# Mutating a minibinder against dihydrodipicolinate reductase

The binder covers a stretch of helices and loops on bacterial dihydrodipicolinate reductase, an enzyme of lysine biosynthesis. This surface mixes exposed prolines and other nonpolar side chains with many basic residues and some acidic ones.

Target sequence: MAERIRVLQYGLGPIGCAVARHVVERPGLELVGGVDIDPAKAGRDVGEVIGLGRPLGFPVAATLARFLERAEADVALHTTHSYFDLFHRQILELLEAGLDVVSSSEELTFPWLAHPEEAAEIDAAARRVGRRVLATGVNPGFLMDFLPLALTAICQQVEHIEVRRVINASNRRGPFQRKIGCGMTVEEFRARVEAGRLGHVGLRESAGMVLHTLGKRWQRYEEKIEPVVAERHFRTAYVEVQPGQVRGLRQEARVYTEEGEFLALTFMALLEAEEEGDTIRLSGRPDLEVRLQGTNGDIATAAILVNAIPRVREAPPGLWTMRDLPVVTVLRDMDNITQPGSCFHDGHRPCAPEGTQPATSHLRRRKFPWNSRY

Starting minibinder: MSDEDYSYANGPFVEKMMKKYLEGYSEEERNKLFFEWRQDSGLTYMMLLEEEDFKDLAEFVKEK

Modelled complex:
């Protein structure tokens, strides 16, 4: 009991509420607060706001400063996604308050390509205050970066990596179908892409994590978001799509090295997709293929954010990525985390043996080569 | 930019729409139904919501 990790939920939108509910379910974690700027939430009981069905006995704070007047936390779960500039300031604020941070922000999963100065600032702030930052999620953070990297461990040579995610949008409700462009003209679709209101964020960050880890120098990165144009009529309970209109979207990132295309990341969501699921294909020695079905984006995002907490807290101070940490796993169901020695015949000592310094030393030796140039 | 709509997903617009289309439910029930609807729909929190989406939320609730 004395070893429960005190968690602040920073952002109480629907995802943040789901994440907070998951925290409450975990015996080794204690939800101690919630922060949200929404005036309709400030002052209300956090248990009520997160939909727990019972009070937790403390209010939503409108600001971090208001929370700190009442309570302390060890780690913040940061789910207030916005553009990099806004969440960058929020991360710095949380660090200056002495909290470790686990964030759902896609661009922070590997920020050195697009935001090298801000990444350096976050890293420096974390080191100065003795805290850690990780950003993760299902994608980016796992599917198109960490998982492919883990699979390379059983390859003697890797010449090409392809990751493909395909969603059959016919199985989704109307809002999903409309937001991937179904029923739009191609012109409407392209206008929404240009406005930044359509498409997936994170392919560049996944690509950066993969190439950096494998020591590959890319010569060219290409990313495009294209409509999948209907060649026939499609009809669902929610939309009707004529030939020539948009059936769905295809978003690709490709990375080229001196030896040619090395990485292809594809996200597809379309009506009547012939295959649905996630496929990772490694070409080389040997060729390797893995398929994953059943991933639920919101469930998996809440899971990986919460599951990362112990590994983040064990890391040296700084800004980290999923490839930097010891393996993130499902948390144990867990009186055992709070009872040292319980996992052995004589008790629970090996769960964090002092002889396991390589993880800490290993993290300190991992330099990010591009913190100097990109 | 409209950071409130992105950052918290429960911005003033979303709150207004939930009250309008889920009249007769408590705030706790509305939040729970909203989360269930997002999971069932496959929407990510990055997908901006429009009023038409909340008409579908109302239909989702009727189907339960």
């Amino acid at each position: 009991m004395a070893e429960r990790i005190r968690v602040l939920q920073y952002g109480l939108g629907p995802i943040g509420c789901a994440v907070a509910r998951h925290v409450v379910e975990r015996p080794g974690l204690e939800l101690v607060g919630g922060v949200d700027i929404d005036p309709a939430k400030a002052g209300r009981d956090v248990g009520e706001v997160i939909g727990l069905g019972r009070p937790l006995g403390f209010p939503v704070a409108a600001t971090l400063a208001r929370f700190l007047e009442r309570a302390e936390a060890d780690v913040a779960l940061h789910t207030t996604h916005s553009y990099f500039d806004l969440f960058h300031r929020q991360i710095l604020e949380l660090l200056e308050a002495g909290l470790d941070v686990v964030s759902s922000s896609e661009e922070l999963t590997f920020p050195w390509l697009a935001h090298p100065e801000e990444a350096a600032e976050i890293d420096a702030a974390a080191r100065r205050v003795g805290r850690r930052v990780l950003a993760t999620g299902v994608n980016p953070g796992f599917l198109m970066d960490f998982l492919p990297l883990a699979l390379t461990a059983i390859c003697q040579q890797v010449e090409h990596i392809e990751v493909r995610r395909v969603i059959n949008a016919s199985n989704r409700r109307g809002p999903f179908q409309r937001k991937i462009g179904c029923g739009m003209t191609v012109e409407e679709f392209r206008a929404r892409v240009e406005a930044g209101r359509l498409g997936h964020v994170g392919l560049r960050e996944s690509a950066g994590m993969v190439l950096h880890t494998l020591g590959k120098r890319w010569q060219r990165y290409e990313e495009k978001i294209e409509p999948v144009v209907a060649e026939r009529h499609f009809r669902t309970a929610y939309v009707e799509v004529q030939p020539g209109q948009v059936r769905g979207l295809r978003q690709e990132a490709r990375v080229y090295t001196e030896e040619g295309e090395f990485l292809a990341l594809t996200f597809m969501a379309l009506l009547e997709a012939e295959e649905e699921g996630d496929t990772i294909r490694l070409s080389g020695r040997p060729d390797l293929e893995v398929r994953l079905q059943g991933t639920n984006g919101d469930i998996a995002t809440a899971a990986i954010l919460v599951n990362a907490i112990p590994r983040v807290r064990e890391a040296p101070p700084g800004l980290w990525t999923m490839r930097d940490l010891p393996v993130v796993t499902v948390l144990r169901d867990m009186d055992n985390i709070t009872q040292p020695g319980s996992c052995f015949h004589d008790g629970h000592r090996p769960c964090a043996p002092e002889g396991t310094q390589p993880a800490t030393s290993h993290l300190r030796r991992r330099k990010f080569p591009w913190n100097s140039r990109y | 930019m409209s950071d409130e709509d992105y950052s918290y997903a429960n911005g003033p617009f979303v709150e207004k729409m939930m009250k309008k289309y889920l009249e007769g439910y408590s705030e706790e029930e509305r939040n729970k139904l909203f989360f269930e609807w997002r999971q069932d729909s496959g929407l990510t929190y990055m997908m901006l919501l429009e009023e038409e989406d909340f008409k579908d939320l109302a239909e989702f609730v009727k189907e339960k």

All structures and binding effects here are computed, and none has been checked by experiment. Each round mutates the baseline, meaning the best design so far.

## Round 1: E27D, S41H, L43Y

Problem: Are E27D, S41H and L43Y likely to make the binder stickier?

Solution: No, it is predicted to be less sticky. In the baseline, binder E27 forms a salt bridge with target R44, S41 touches target R173, and L43 nestles against target P175, F176 and K179. The variant cannot be placed reliably, so lost reach at 27 and crowding at 41 and 43 are only possible causes.

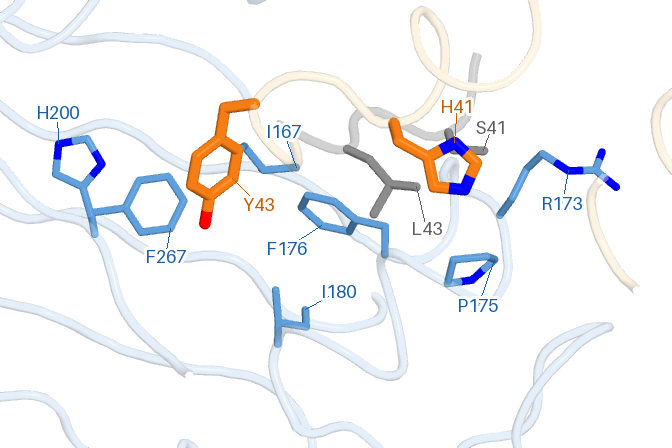
L43Y and S41H laid onto the baseline pose, with old side chains gray, new ones orange, and target residues including R173, P175 and F176 blue. Each close-up shows one of several predicted models, with close polar atoms joined by dashes; the discussion ignores those that don't recur across predictions.

## Round 2: E28D, F35A, E52S

Problem: Do E28D, F35A and E52S do anything to binding at all?

Solution: Yes, they weaken predicted binding. Binder E28 lies near the like-charged target E48, F35 rests on target A18, and E52 grazes target R178. Alanine may give up useful nonpolar contact, but there is no dependable model of the variant complex to confirm it.

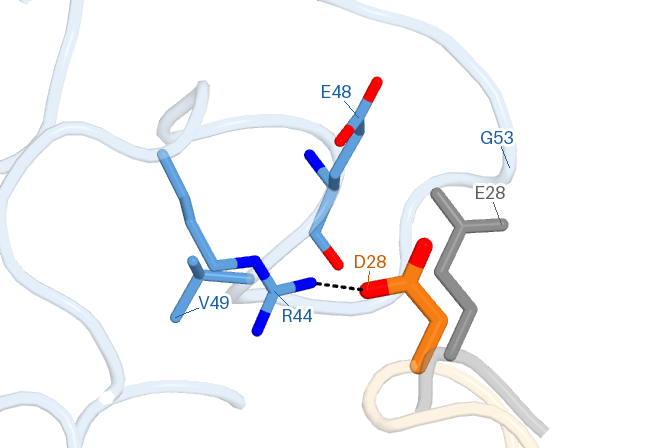
E28D near target R44, E48 and V49.

## Round 3: N10D

Problem: Is it true, as my colleague thinks, that the N10D variant binds more poorly than the baseline?

Solution: No, it is predicted to bind more strongly and becomes the baseline. Binder N10 touches target G13, whereas D10 also reaches P14, and binder F35 gains contact with target D298. Target P14 begins a helix, where exposed backbone NH groups plausibly welcome a negative charge.

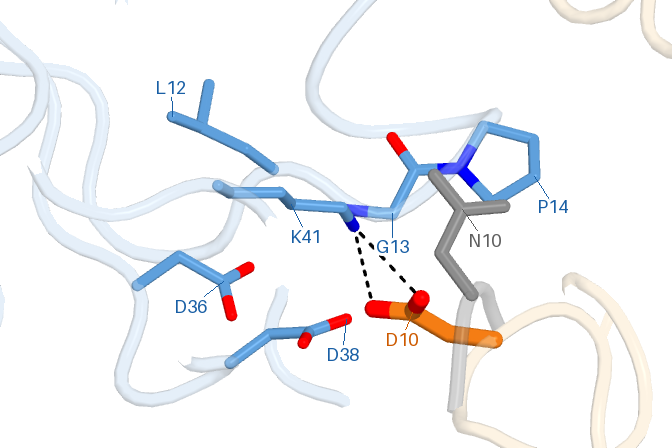
N10D beside target G13 and P14.

## Round 4: D10N, Y45K

Problem: Does pairing D10N with Y45K improve binding, or is it a liability?

Solution: Neither; the computed effect is neutral, and the baseline stays. At binder position 45, lysine gives up tyrosine's packing against target I15 and H81, still hydrogen-bonds to target S104, and adds a salt bridge to target E106. The pose also shifts. Since D10N undoes a gain, Y45K may be compensating.

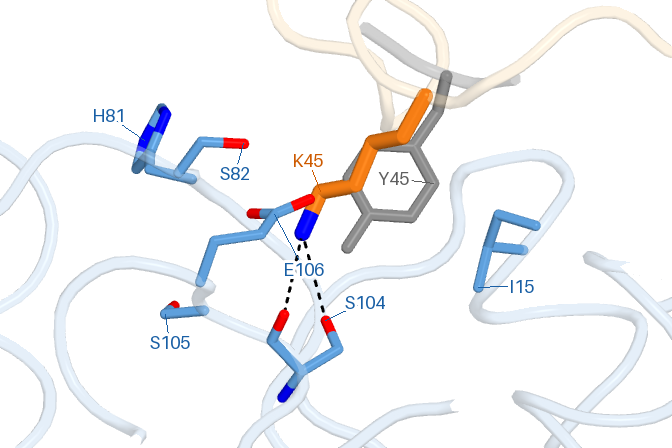
Y45K among target I15, H81, S104 and E106.

## Round 5: E15F, E59D, F60Y

Problem: With E15F, E59D and F60Y, would the binder hold the target more firmly?

Solution: No, less firmly, according to the prediction. Binder E15 sits near target D38, while E59 brushes target R173 and F60 leans on it. Any relief from repulsion with target D38 seems insufficient, though the variant's uncertain placement leaves the cause open.

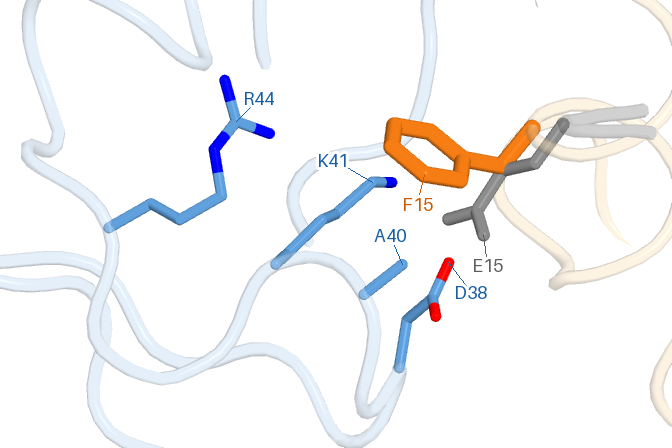
E15F near target D38 and K41.

## Round 6: Y6E, E27Q

Problem: Are Y6E and E27Q likely to make the binder stickier?

Solution: Yes, it is expected to be stickier, and both mutations are kept. Binder Y6 has no lasting target contact, but E6 forms a salt bridge with target R197. Binder Q27 trades the salt bridge to target R44 for contact with target K41 and V49, including a hydrogen bond to the V49 backbone. Either mutation could account for the gain.

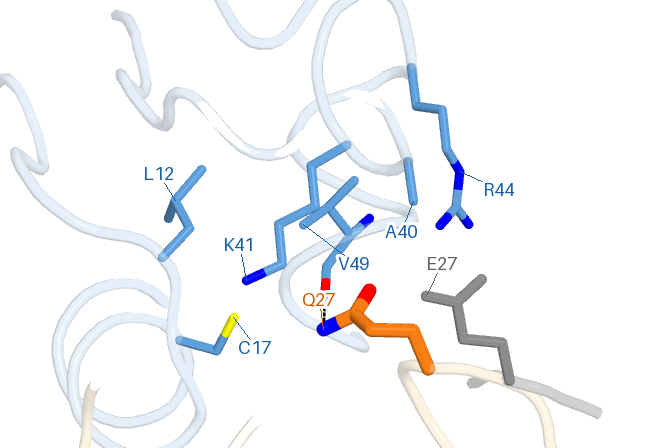
E27Q near target K41, R44 and V49.

## Round 7: Y45K, M46D, F60W

Problem: Do Y45K, M46D and F60W affect binding at all?

Solution: Yes, they strengthen modelled binding, and all join the baseline. Binder K45 replaces tyrosine's packing with a salt bridge to target E106 and bonds to the target S104 backbone. Binder D46 keeps methionine's contact with target H200 and V201 while adding hydrogen bonds to them. Binder W60, like F60, lies against target R173. The new polar pairings probably help, though their effects are not isolated.

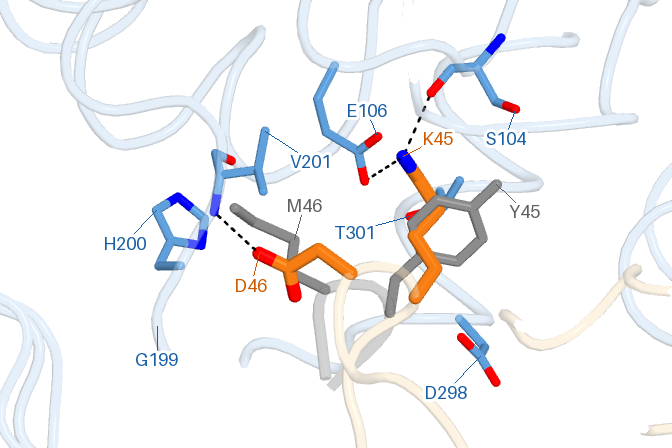
Y45K and M46D with target S104, E106, H200 and V201.

## Round 8: M18V

Problem: My colleague thinks the M18V variant binds more poorly than the baseline. Is that so?

Solution: Yes, the prediction agrees with your colleague. Binder M18 just reaches target P14, whereas V18 makes no persistent target contact. Binder Y8 gains contact with target T80, apparently too little to compensate. Valine's shorter reach and poorer fit in a helix may both matter.

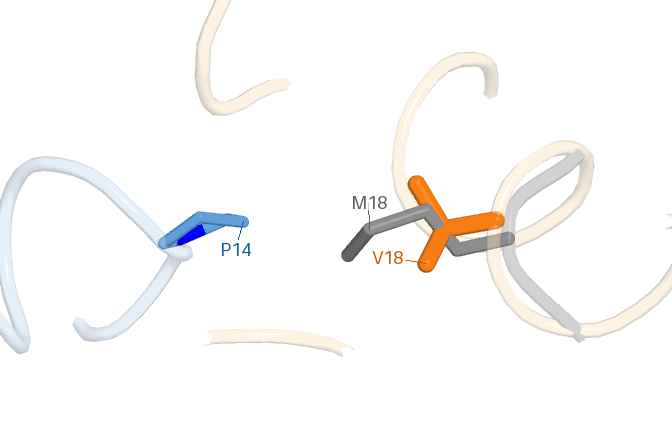
M18V near target P14.

## Round 9: A9Y, L49Q, D53F

Problem: Do A9Y, L49Q and D53F improve binding, or are they a liability?

Solution: Together they are a large predicted liability. Binder A9 touches target I15, L49 skims target K179, and D53 forms salt bridges with target R178 and K179. No trustworthy pose emerges, but phenylalanine cannot keep those bridges, and tyrosine may not fit in alanine's space.

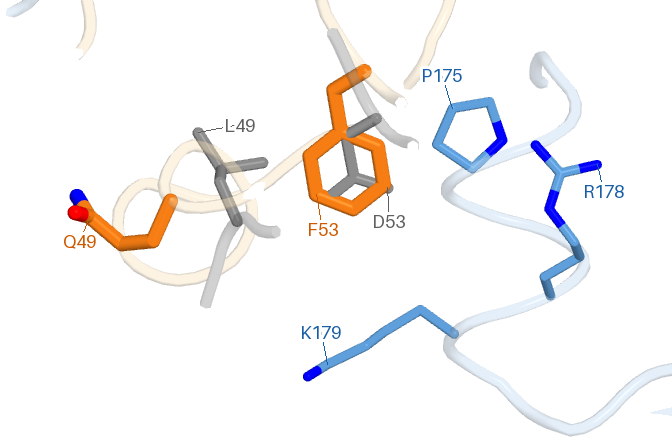
D53F and L49Q by target P175, R178 and K179.

## Round 10: E15Q, F35L, W60F

Problem: Given E15Q, F35L and W60F, would the binder hold on more firmly?

Solution: Yes, a firmer hold is predicted, and this becomes the baseline. Binder Q15 swaps a salt bridge with target K41 for a hydrogen bond, presumably easing repulsion from target D38. Binder L35 meets target P14 instead of A18, D298 and I299. The restored F60 still touches target R173, which regains a salt bridge with binder D40. The credit cannot be divided among the mutations.

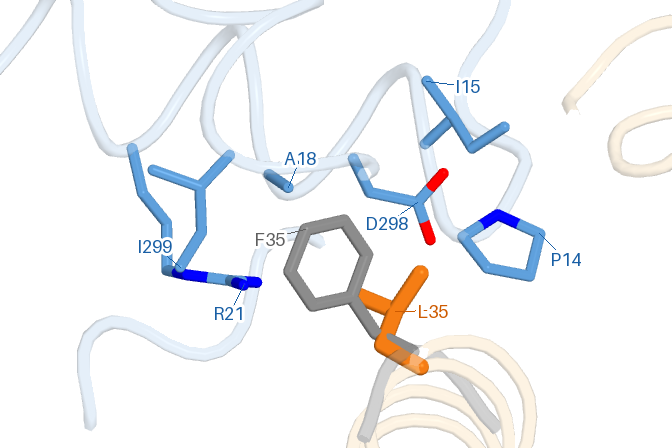
F35L among target P14, A18, D298 and I299.

## Round 11: D10N, K45F, L48E

Problem: Are D10N, K45F and L48E likely to make the binder stickier?

Solution: No, it is predicted to be far less sticky. Binder D10 hydrogen-bonds to the backbone of target I15 and G16, while N10 bonds to that of target T79 instead. Binder F45 loses lysine's salt bridge to target E106 and hydrogen bonds to target S82 and S104. Binder position 48 keeps its backbone bond to target K179. The lost polar anchors are the likeliest explanation.

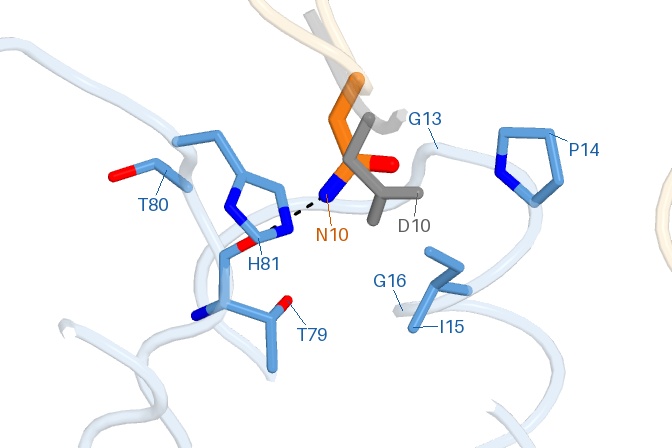
D10N near target I15, G16 and T79.

## Round 12: N31L, L35K, S41E

Problem: Do N31L, L35K and S41E do anything to binding?

Solution: Yes, they greatly weaken computed binding. Binder N31 and L35 sit against target P14, and S41 against target R173. Lysine may suit the nonpolar proline ring poorly, but that is conjecture because the variant's binding mode is unresolved.

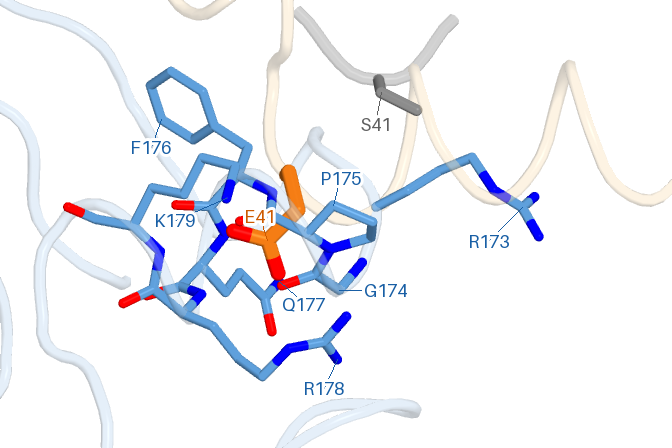
S41E laid onto the baseline pose, near target R173, P175 and F176.

## Round 13: L49M

Problem: Does the L49M variant bind more poorly than the baseline, as my colleague suspects?

Solution: Yes, it is predicted to bind far more poorly. Binder L49 only brushes target K179, and M49 has no stable target partner, which hardly explains so large a drop. The effect may be indirect: the pose shifts, and binder Y8, D10 and E28 lose interactions with target T80, P14 and R44, respectively.

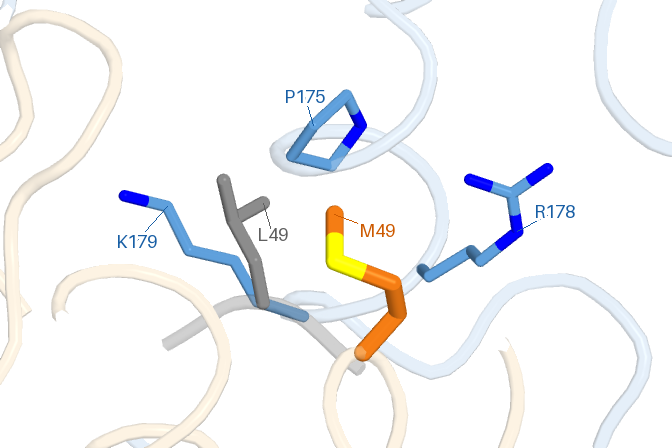
L49M near target P175, R178 and K179.

## Round 14: M18R, G42W, D46N

Problem: Do M18R, G42W and D46N improve binding, or are they a liability?

Solution: They are a severe predicted liability. Binder M18 contacts target P14, G42 lies just within reach of target R172 and F176, and D46 hydrogen-bonds to target H200 and V201. Charge beside the proline, bulk in the loop or altered hydrogen bonding could each hurt; without a credible pose, none can be singled out.

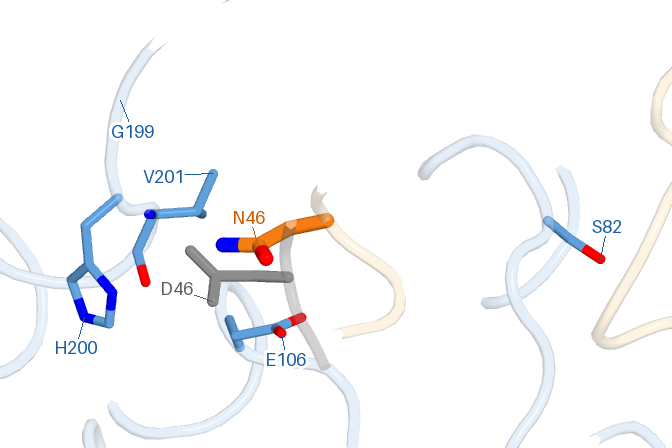
D46N with target E106, H200 and V201.

## What this target wants

The best design is the round 10 baseline, which carries Y6E, N10D, E15Q, E27Q, F35L, Y45K and M46D. It is predicted to bind far better than the starting design.

Final sequence: MSDEDESYADGPFVQKMMKKYLEGYSQEERNKLFLEWRQDSGLTKDMLLEEEDFKDLAEFVKEK

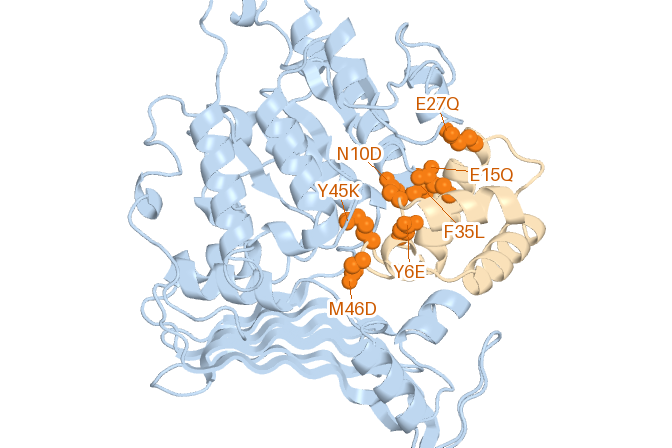
The whole final complex, with the target pale blue, the binder pale orange, and side chains that differ from the start as orange spheres.

The predictions favor polar anchors in the binder's loops: aspartate at 10 for the backbone of target I15 and G16, lysine at 45 for target S104 and E106, and aspartate at 46 for target H200 and V201. Of these, only D10 is tested alone.

Around target P14, the favored design places the binder's uncharged M18, N31, F34 and L35, with neutral Q15 and Q27 beside target K41. Along the target stretch from R173 to K179, binder L43, M47 and F60 supply nonpolar packing, while the acidic D40, D53, D56 and E63 meet the positive charges.

The predictions disfavor valine at binder position 18 and methionine at 49, even though the residues they replace make little contact. With less certainty, since these mutations come in groups, they also argue against bulky rings at 9, 42 and 53, phenylalanine at 45, and positive charge facing target P14.